# Shaping a minibinder for a bacterial GIY-YIG domain-containing protein

The target, a bacterial GIY-YIG domain-containing protein: MIRLGSLAGYAFSGPRLLAGWAPPAEPGVYAILYKPEPERERYAVVYVGHADDLTAEGLPLRHPRAHCWTQRAGGKWRLHVATLSIPGGTRGHREMVAEELISMYTPHCNAERYDGSWREEWIL

The starting minibinder, 63 residues long: RRPRPISEAELERAWAWLSREGATSPSEITRAILAAPFLRSPAARLDALHFLFREQGFPDRFQ

Here is the predicted structure of the unmutated complex.
């Protein structure tokens, strides 16, 4: 269990090693993480996404942004995933949670896609 | 020639195992690999640990 967000935050399931993770066939919010200092259990958020079906995103490593994650983490075996299930939640609720976390952490890989959908936004 | 990486198939199985076990720290990964039913010999376990520690960026504690 890892808490993401301010104050009480959201109780995400995980983190788990991403490369071997099998996404569940359910809606959810997902966070892609890595450890800047490999031996310490401290995580940086590299991407936040949401889906009506977590199996439809190309997770783990067929995701459109997986190259960005891998470059940021220093290797695909350094990536982790955490998920939030919101029982009874709507798509709008998952979008709001994802937007909150993106605003808070400014994840490097939440810029628009490289092919014109990527954006570099850091709040300095 | 040491250490040698495990095969791609063995790697995929080991990573799936670690993900299911929720192992993320060096000690958790070590315990999970020692308990992995598909790694039948101490040599196979050691080879897996050498590879996993290197790819995770942990100090190599097995040489």
């Amino acid at each position: 269990m890892i808490r993401l967000g301010s104050l009480a935050g959201y109780a995400f399931s995980g983190p788990r090693l991403l490369a071997g993770w099998a996404p569940p066939a359910e809606p959810g919010v997902y966070a892609i993480l890595y450890k800047p200092e490999p031996e310490r259990e401290r995580y940086a958020v590299v991407y936040v996404g949401h889906a009506d079906d977590l199996t439809a995103e190309g997770l783990p490593l067929r995701h459109p942004r997986a190259h960005c994650w891998t470059q940021r983490a220093g290797g695909k075996w350094r990536l982790h995933v955490a998920t939030l299930s919101i029982p009874g939640g709507t798509r709008g609720h998952r979008e709001m949670v994802a937007e909150e976390l993106i605003s808070m952490y400014t994840p490097h890989c939440n810029a628009e896609r490289y092919d014109g959908s990527w954006r570099e936004e850091w709040i300095l | 020639r040491r250490p040698r990486p495990i095969s791609e198939a063995e790697l995929e199985r080991a990573w799936a195992w670690l993900s299911r076990e929720g192992a993320t720290s060096p000690s958790e990964i070590t315990r999970a690999i020692l308990a992995a039913p598909f790694l039948r010999s101490p040599a196979a376990r050691l080879d897996a640990l050498h590879f996993l520690f290197r790819e995770q960026g942990f100090p190599d504690r097995f040489q």

The binder's first helix lies against a target loop spanning Arg16 to Trp21. The following binder loop meets target Lys35, Glu41, Tyr43 and His80, while the third helix and tail reach target Trp77, Pro38 and Glu39. All structures and binding outcomes here are computed, not measured. Each variant is compared with the baseline, the best design up to that point.

## 1. L18M and F58Y

Binder Leu18, in the first helix, touches target Leu17, and Phe58, in the tail, rests against target Pro38 and Glu39. What do L18M and F58Y do?

Result: Computed binding drops sharply, and no reliable bound structure emerges. Methionine's flexibility or tyrosine's hydroxyl may disturb the packing, but the two cannot be separated.

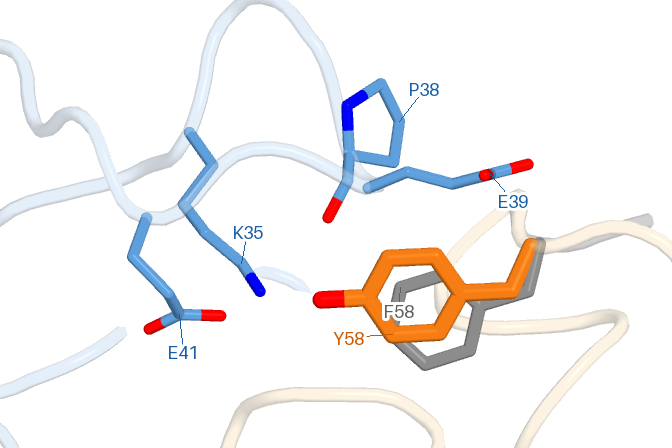
F58Y overlaid on the baseline's pose near target Pro38 and Glu39, with the old side chain gray, the new one orange and target residues blue. Each close-up shows one of several predicted models, with close polar atoms joined by dashes; the description keeps to bonds found in a majority of the models.

## 2. S19T and P59K

First-helix Ser19 hydrogen-bonds with target Arg16 and Leu17 and touches Gly20 and Trp21. Binder Pro59 meets target Glu39. How do S19T and P59K fare?

Result: The predicted effect is strongly negative, leaving the binder's placement uncertain. Threonine's extra methyl may crowd the target backbone, or losing proline may loosen the tail.

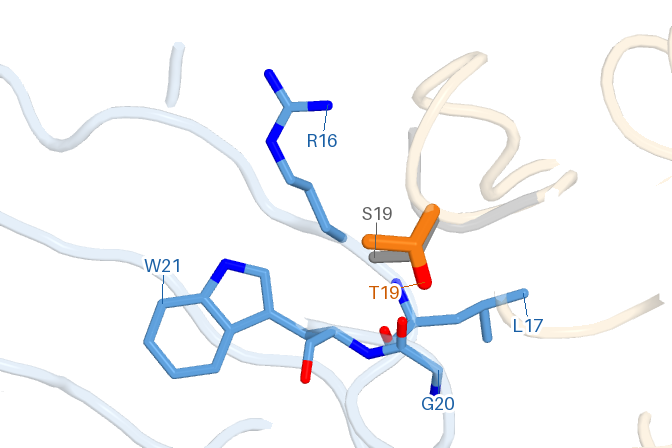
S19T overlaid on the baseline's pose, beside target Arg16, Leu17, Gly20 and Trp21.

## 3. L11M and E21R

In the binder's first helix, Leu11 has no lasting target contact, and Glu21 only grazes target Arg16. Do L11M and E21R matter?

Result: Computed binding goes far down, with no dependable pose. The contacts explain little, though a positive charge near target Arg16 could be repelled.

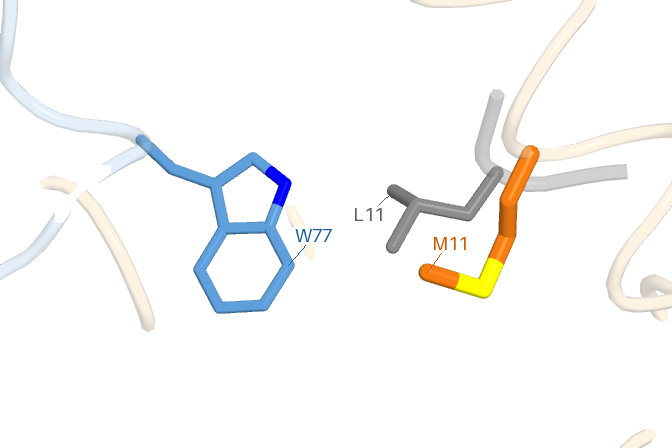
L11M overlaid on the baseline's pose, near target Trp77.

## 4. L11K and E21Q

What if the same two peripheral residues take L11K and E21Q instead?

Result: The predicted effect is again strongly negative, and the complex is unresolved. Both variants remove binder Glu21, hinting that its charge helps near target Arg16, but both also alter position 11.

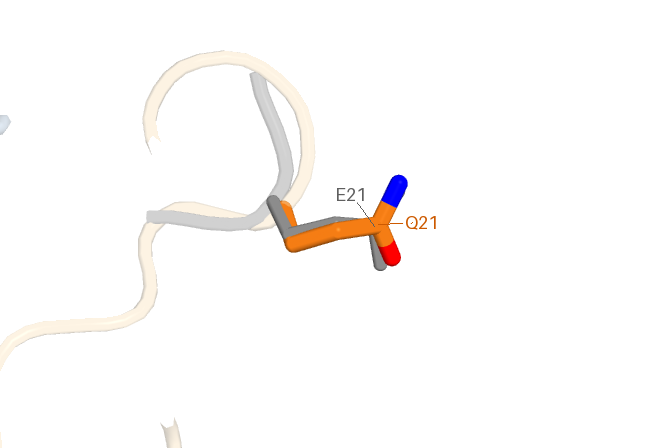
E21Q overlaid on the baseline's pose, with no target residue close enough to draw.

## 5. S19R, R20K and F58L

Binder Ser19 and Arg20 both form backbone hydrogen bonds to target Arg16, while Phe58 lies against target Pro38 and Glu39. What follows from S19R, R20K and F58L?

Result: Computed binding falls steeply, and the binder finds no convincing position. Arginine may be too large for serine's place against the target loop, although any of the changes could contribute.

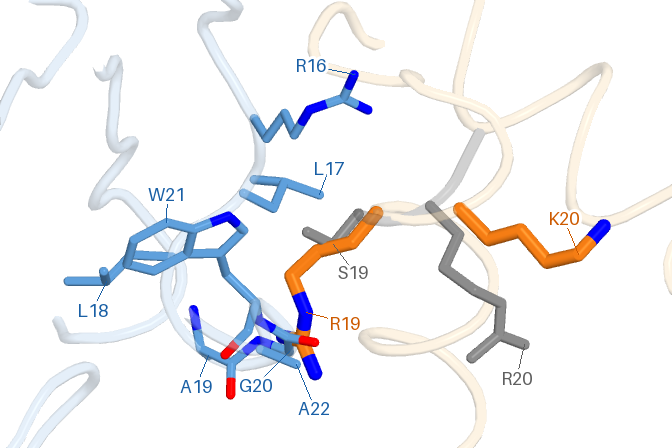
S19R and R20K overlaid on the baseline's pose, along target Arg16 to Ala22.

## 6. E12F and F58L

First-helix Glu12 has no stable partner on the target, and binder Phe58 touches target Pro38 and Glu39. How does E12F with F58L compare?

Result: Computed binding goes up, and both changes enter the baseline. Phe12 nestles against target Ala19, Leu61, Lys76 and Trp77, Leu58 keeps the tail's contacts, and binder Glu8 gains a salt bridge to target Lys76. Covering this largely nonpolar patch with a ring is the likeliest benefit, though E12F is not tested alone.

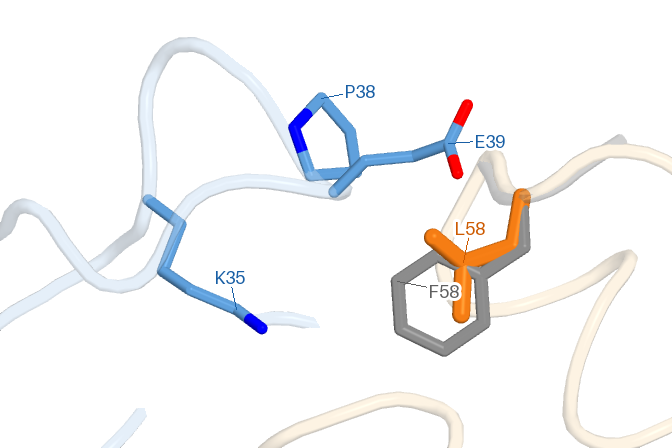
F58L beside target Lys35, Pro38 and Glu39.

## 7. G57W and L58P

In the tail, Gly57 skims target Pro38 and Arg78, and Leu58 contacts target Pro38 and Glu39. What comes of G57W and L58P?

Result: The predicted effect is strongly negative, with no trustworthy pose. Glycine permits unusual backbone angles and proline restricts them, so either change could distort the tail.

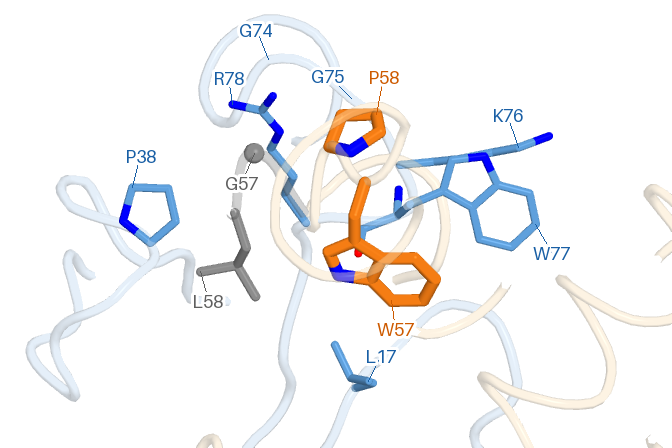
G57W and L58P overlaid on the baseline's pose, near target Pro38, Trp77 and Arg78.

## 8. F12E, A16D and T24L

Binder Phe12 covers the patch around target Trp77, and Ala16 touches target Gly20. Thr24, in the binder's loop, hydrogen-bonds with target Glu41 and Tyr43 and, through its backbone, Lys35. Where do F12E, A16D and T24L lead?

Result: Computed binding plunges, and no clear complex forms. Plausibly, the acids suit the nonpolar contacts poorly, while leucine lacks threonine's hydrogen-bonding hydroxyl.

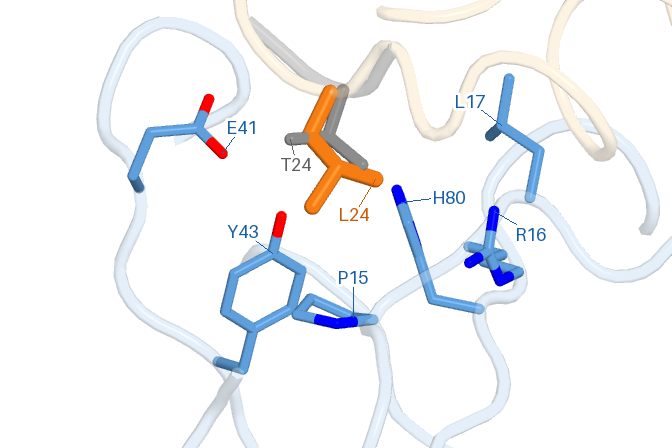
T24L overlaid on the baseline's pose, near target Glu41, Tyr43 and His80.

## 9. F12E, T24L and Q56M

In this baseline, third-helix Gln56 only brushes target Leu17, Pro38, Trp77 and Arg78. What happens when Q56M accompanies F12E and T24L, at the nonpolar patch and the hydrogen-bonded loop?

Result: The predicted effect is strongly negative, again without a reliable pose. A16D is therefore not needed for such a loss, which casts suspicion on the two shared changes without clearing Q56M.

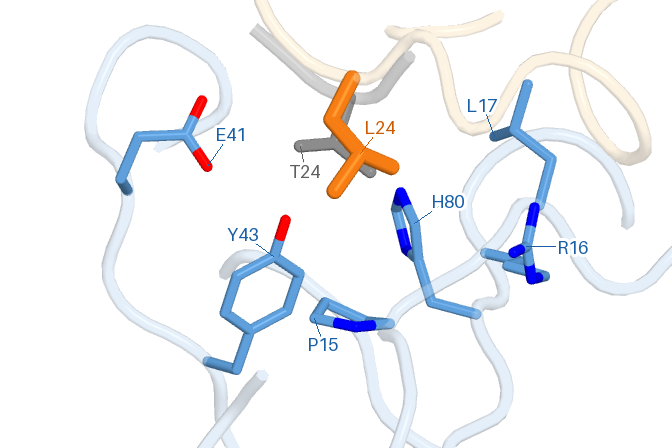
T24L among target Pro15, Glu41, Tyr43 and His80.

## 10. W15F and L52V

First-helix Trp15 touches target Leu17, Ala19 and Trp77 and hydrogen-bonds to the Trp77 backbone. Third-helix Leu52 makes no persistent target contact. What do W15F and L52V bring?

Result: Computed binding rises greatly, making this variant the baseline. Phe15 keeps target Leu17 and Trp77 but loses the hydrogen bond, and Val52 stays off the interface. The smaller ring may let the helix seat better, or valine may adjust the binder's own packing; the contacts do not settle it.

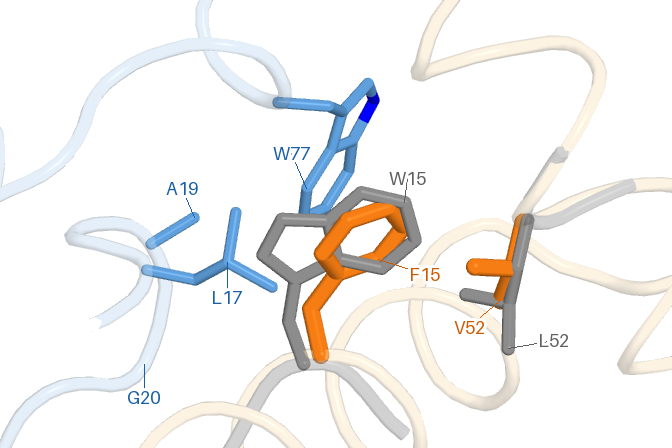
W15F and L52V with target Leu17, Ala19, Gly20 and Trp77.

## 11. L11V and E55A

Binder Leu11 now touches target Trp77, as does third-helix Glu55, whose backbone hydrogen-bonds to target Arg78. Do L11V and E55A shift anything?

Result: Computed binding is essentially level, so the baseline stays. Val11 and Ala55 preserve those contacts, suggesting that neither needs the longer side chain.

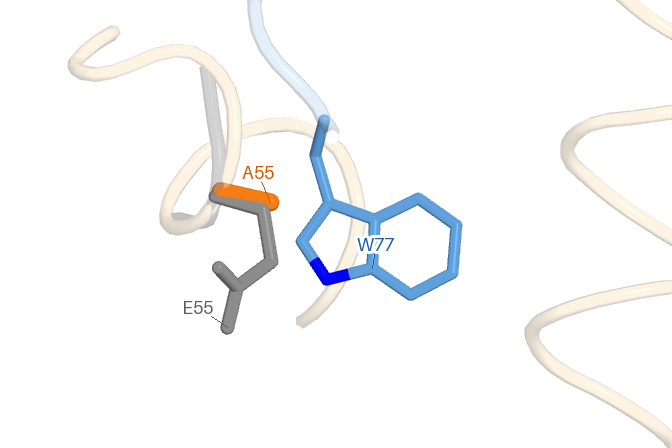
E55A next to target Trp77.

## 12. E55F and Q56A

Binder Glu55 leans on target Trp77, and in this baseline Gln56 hydrogen-bonds to that residue's backbone. How do E55F and Q56A perform?

Result: The predicted effect is strongly negative, and the binder cannot be placed with confidence. Alanine cannot supply glutamine's side-chain hydrogen bond, a plausible cause, but the ring at position 55 might also crowd target Trp77.

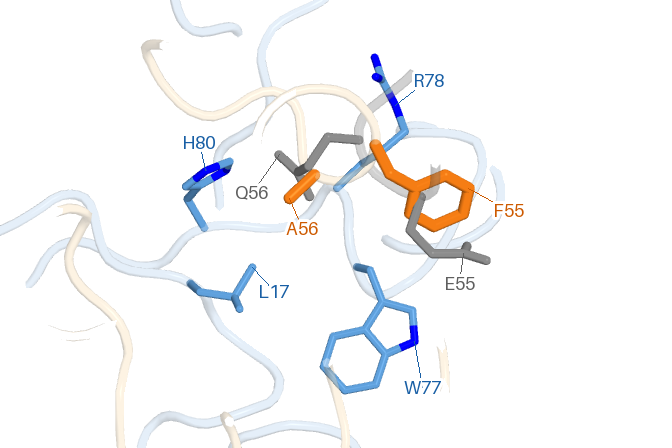
Q56A and E55F near target Leu17, Trp77, Arg78 and His80.

## 13. L11G, A14I and P26A

Binder Leu11 contacts target Trp77, nearby Ala14 has no regular target partner, and second-helix Pro26 grazes target Glu39 and Glu41. What do L11G, A14I and P26A do together?

Result: The predicted effect is positive, and all three join the baseline. Gly11 scarcely reaches target Trp77 and the other two make no lasting contact, but binder Phe12 shifts from target Gly20 to Ala19 and Leu61. The benefit may be indirect, through how the helices settle.

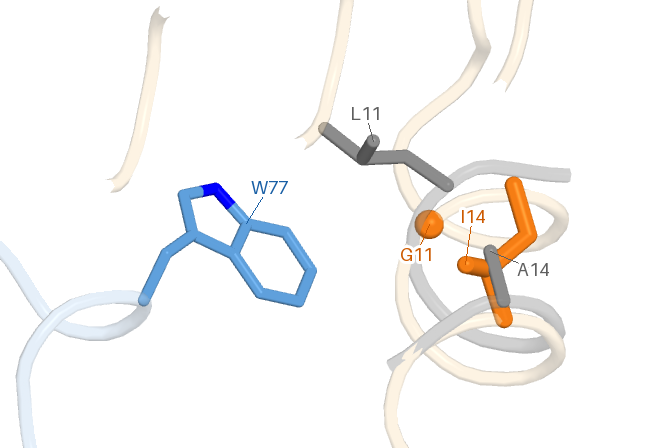
L11G and A14I with target Trp77.

## 14. F12E, S19N and T24D

Binder Phe12 covers the nonpolar patch, Ser19 bonds with target Arg16 and Leu17, and Thr24 with target Lys35, Glu41 and Tyr43. What is the effect of F12E, S19N and T24D?

Result: Computed binding goes down sharply. Glu12 forms a salt bridge with target Lys76 but leaves Ala19 and Leu61, and Asn19 loses the bond to target Arg16. Asp24 bonds with target Tyr43 and His80 yet sits near the likewise negative Glu41. Repulsion and lost packing probably outweigh the new bonds.

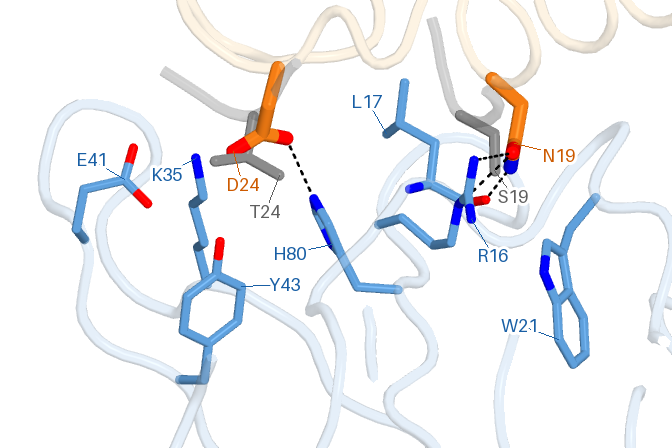
T24D and S19N with target Arg16, Leu17, Glu41, Tyr43 and His80.

## 15. G11W and T24N

Binder Gly11 hardly meets target Trp77, while Thr24 bonds with target Glu41 and Tyr43. How do G11W and T24N compare with the baseline?

Result: The predicted effect is negative. Trp11 rests on target Trp77, but binder Phe12 loses target Ala19 and Lys76. Asn24 bonds with target Pro15, Lys35 and His80, giving up Glu41 and Tyr43. Either trade could account for the decline.

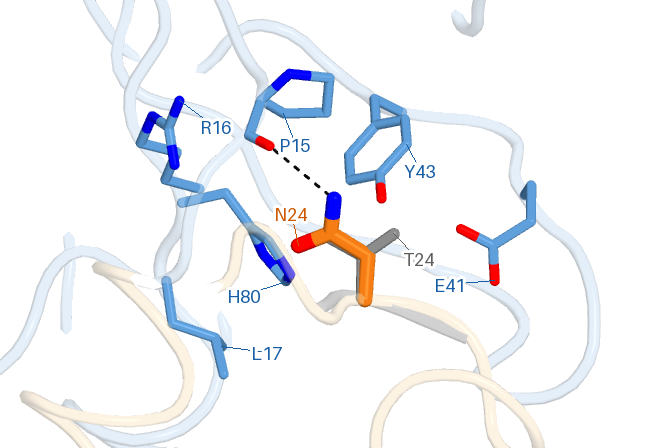
T24N among target Pro15, Glu41, Tyr43 and His80.

## 16. A16Q and T24F

Binder Ala16 sits against target Gly20, and Thr24 among target Lys35, Glu41, Tyr43 and His80. What about A16Q with T24F?

Result: Computed binding falls a long way. Gln16 still touches target Gly20, but Phe24 only skims threonine's former partners, and binder Ser19 and Arg20 each lose a hydrogen bond. A bulky nonpolar ring seems ill suited to this polar site and may displace its neighbors.

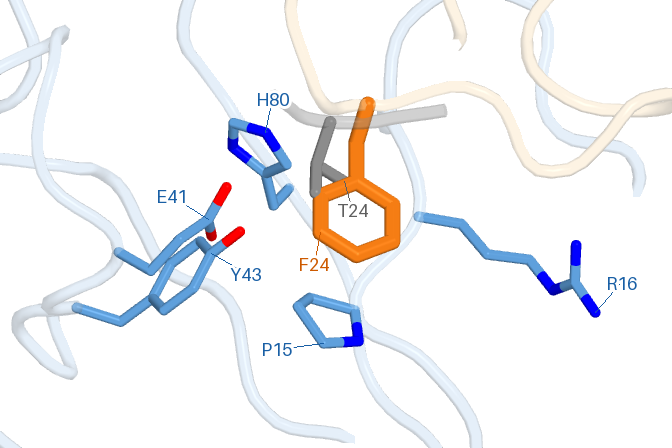
T24F near target Glu41, Tyr43 and His80.

## 17. F15M and Q56T

Binder Phe15 lies against target Leu17, Ala19 and Trp77, and Gln56 bonds to the target's Trp77 backbone. What do F15M and Q56T produce?

Result: The predicted effect is strongly negative, and the binder adopts a different pose. Met15 retains only target Trp77, while Thr56 touches target Leu17 and makes a backbone hydrogen bond to His80. Losing the ring, glutamine's reach or both may unseat the helices.

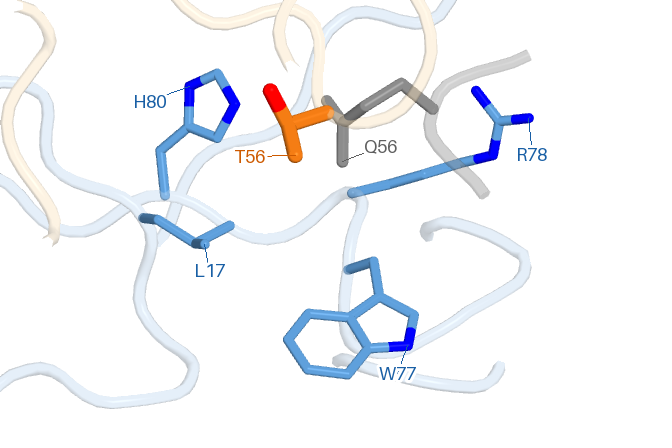
Q56T with target Leu17, Trp77, Arg78 and His80.

## What the predictions favor

Variant 13 is the best overall, with predicted binding far above that of the start. It carries L11G, E12F, A14I, W15F, P26A, L52V and F58L.

Its sequence: RRPRPISEAEGFRIFAWLSREGATSASEITRAILAAPFLRSPAARLDALHFVFREQGLPDRFQ

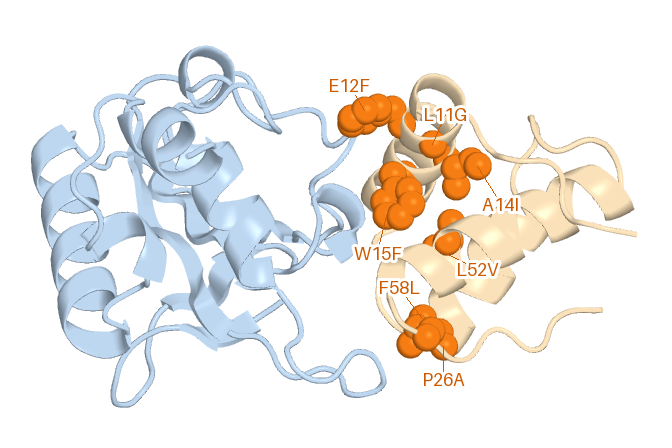
The final complex, with the target pale blue, the binder pale orange and side chains that differ from the start as orange spheres.

Because every variant combines changes, preferences at single positions are inferences. The predictions favor a nonpolar face on the first helix, with phenylalanines at binder positions 12 and 15 covering target Leu17, Ala19, Leu61 and Trp77. Around them, binder Leu18 adds packing, Glu8 pairs with target Lys76, and Leu58 rests on target Pro38 and Glu39.

They also favor closely fitted polar groups on the binder: a small serine at 19 for the target's Leu17 backbone, threonine at 24 for target Glu41 and Tyr43, and glutamine at 56 for the target's Trp77 backbone. Every variant replacing one of these loses computed binding, whereas positions 11 and 55 tolerate smaller side chains.

The predictions argue against enlarging binder position 19, placing an acid or a large nonpolar group at 24, removing the negative charge at 21, and combining bulk at 57 with proline at 58.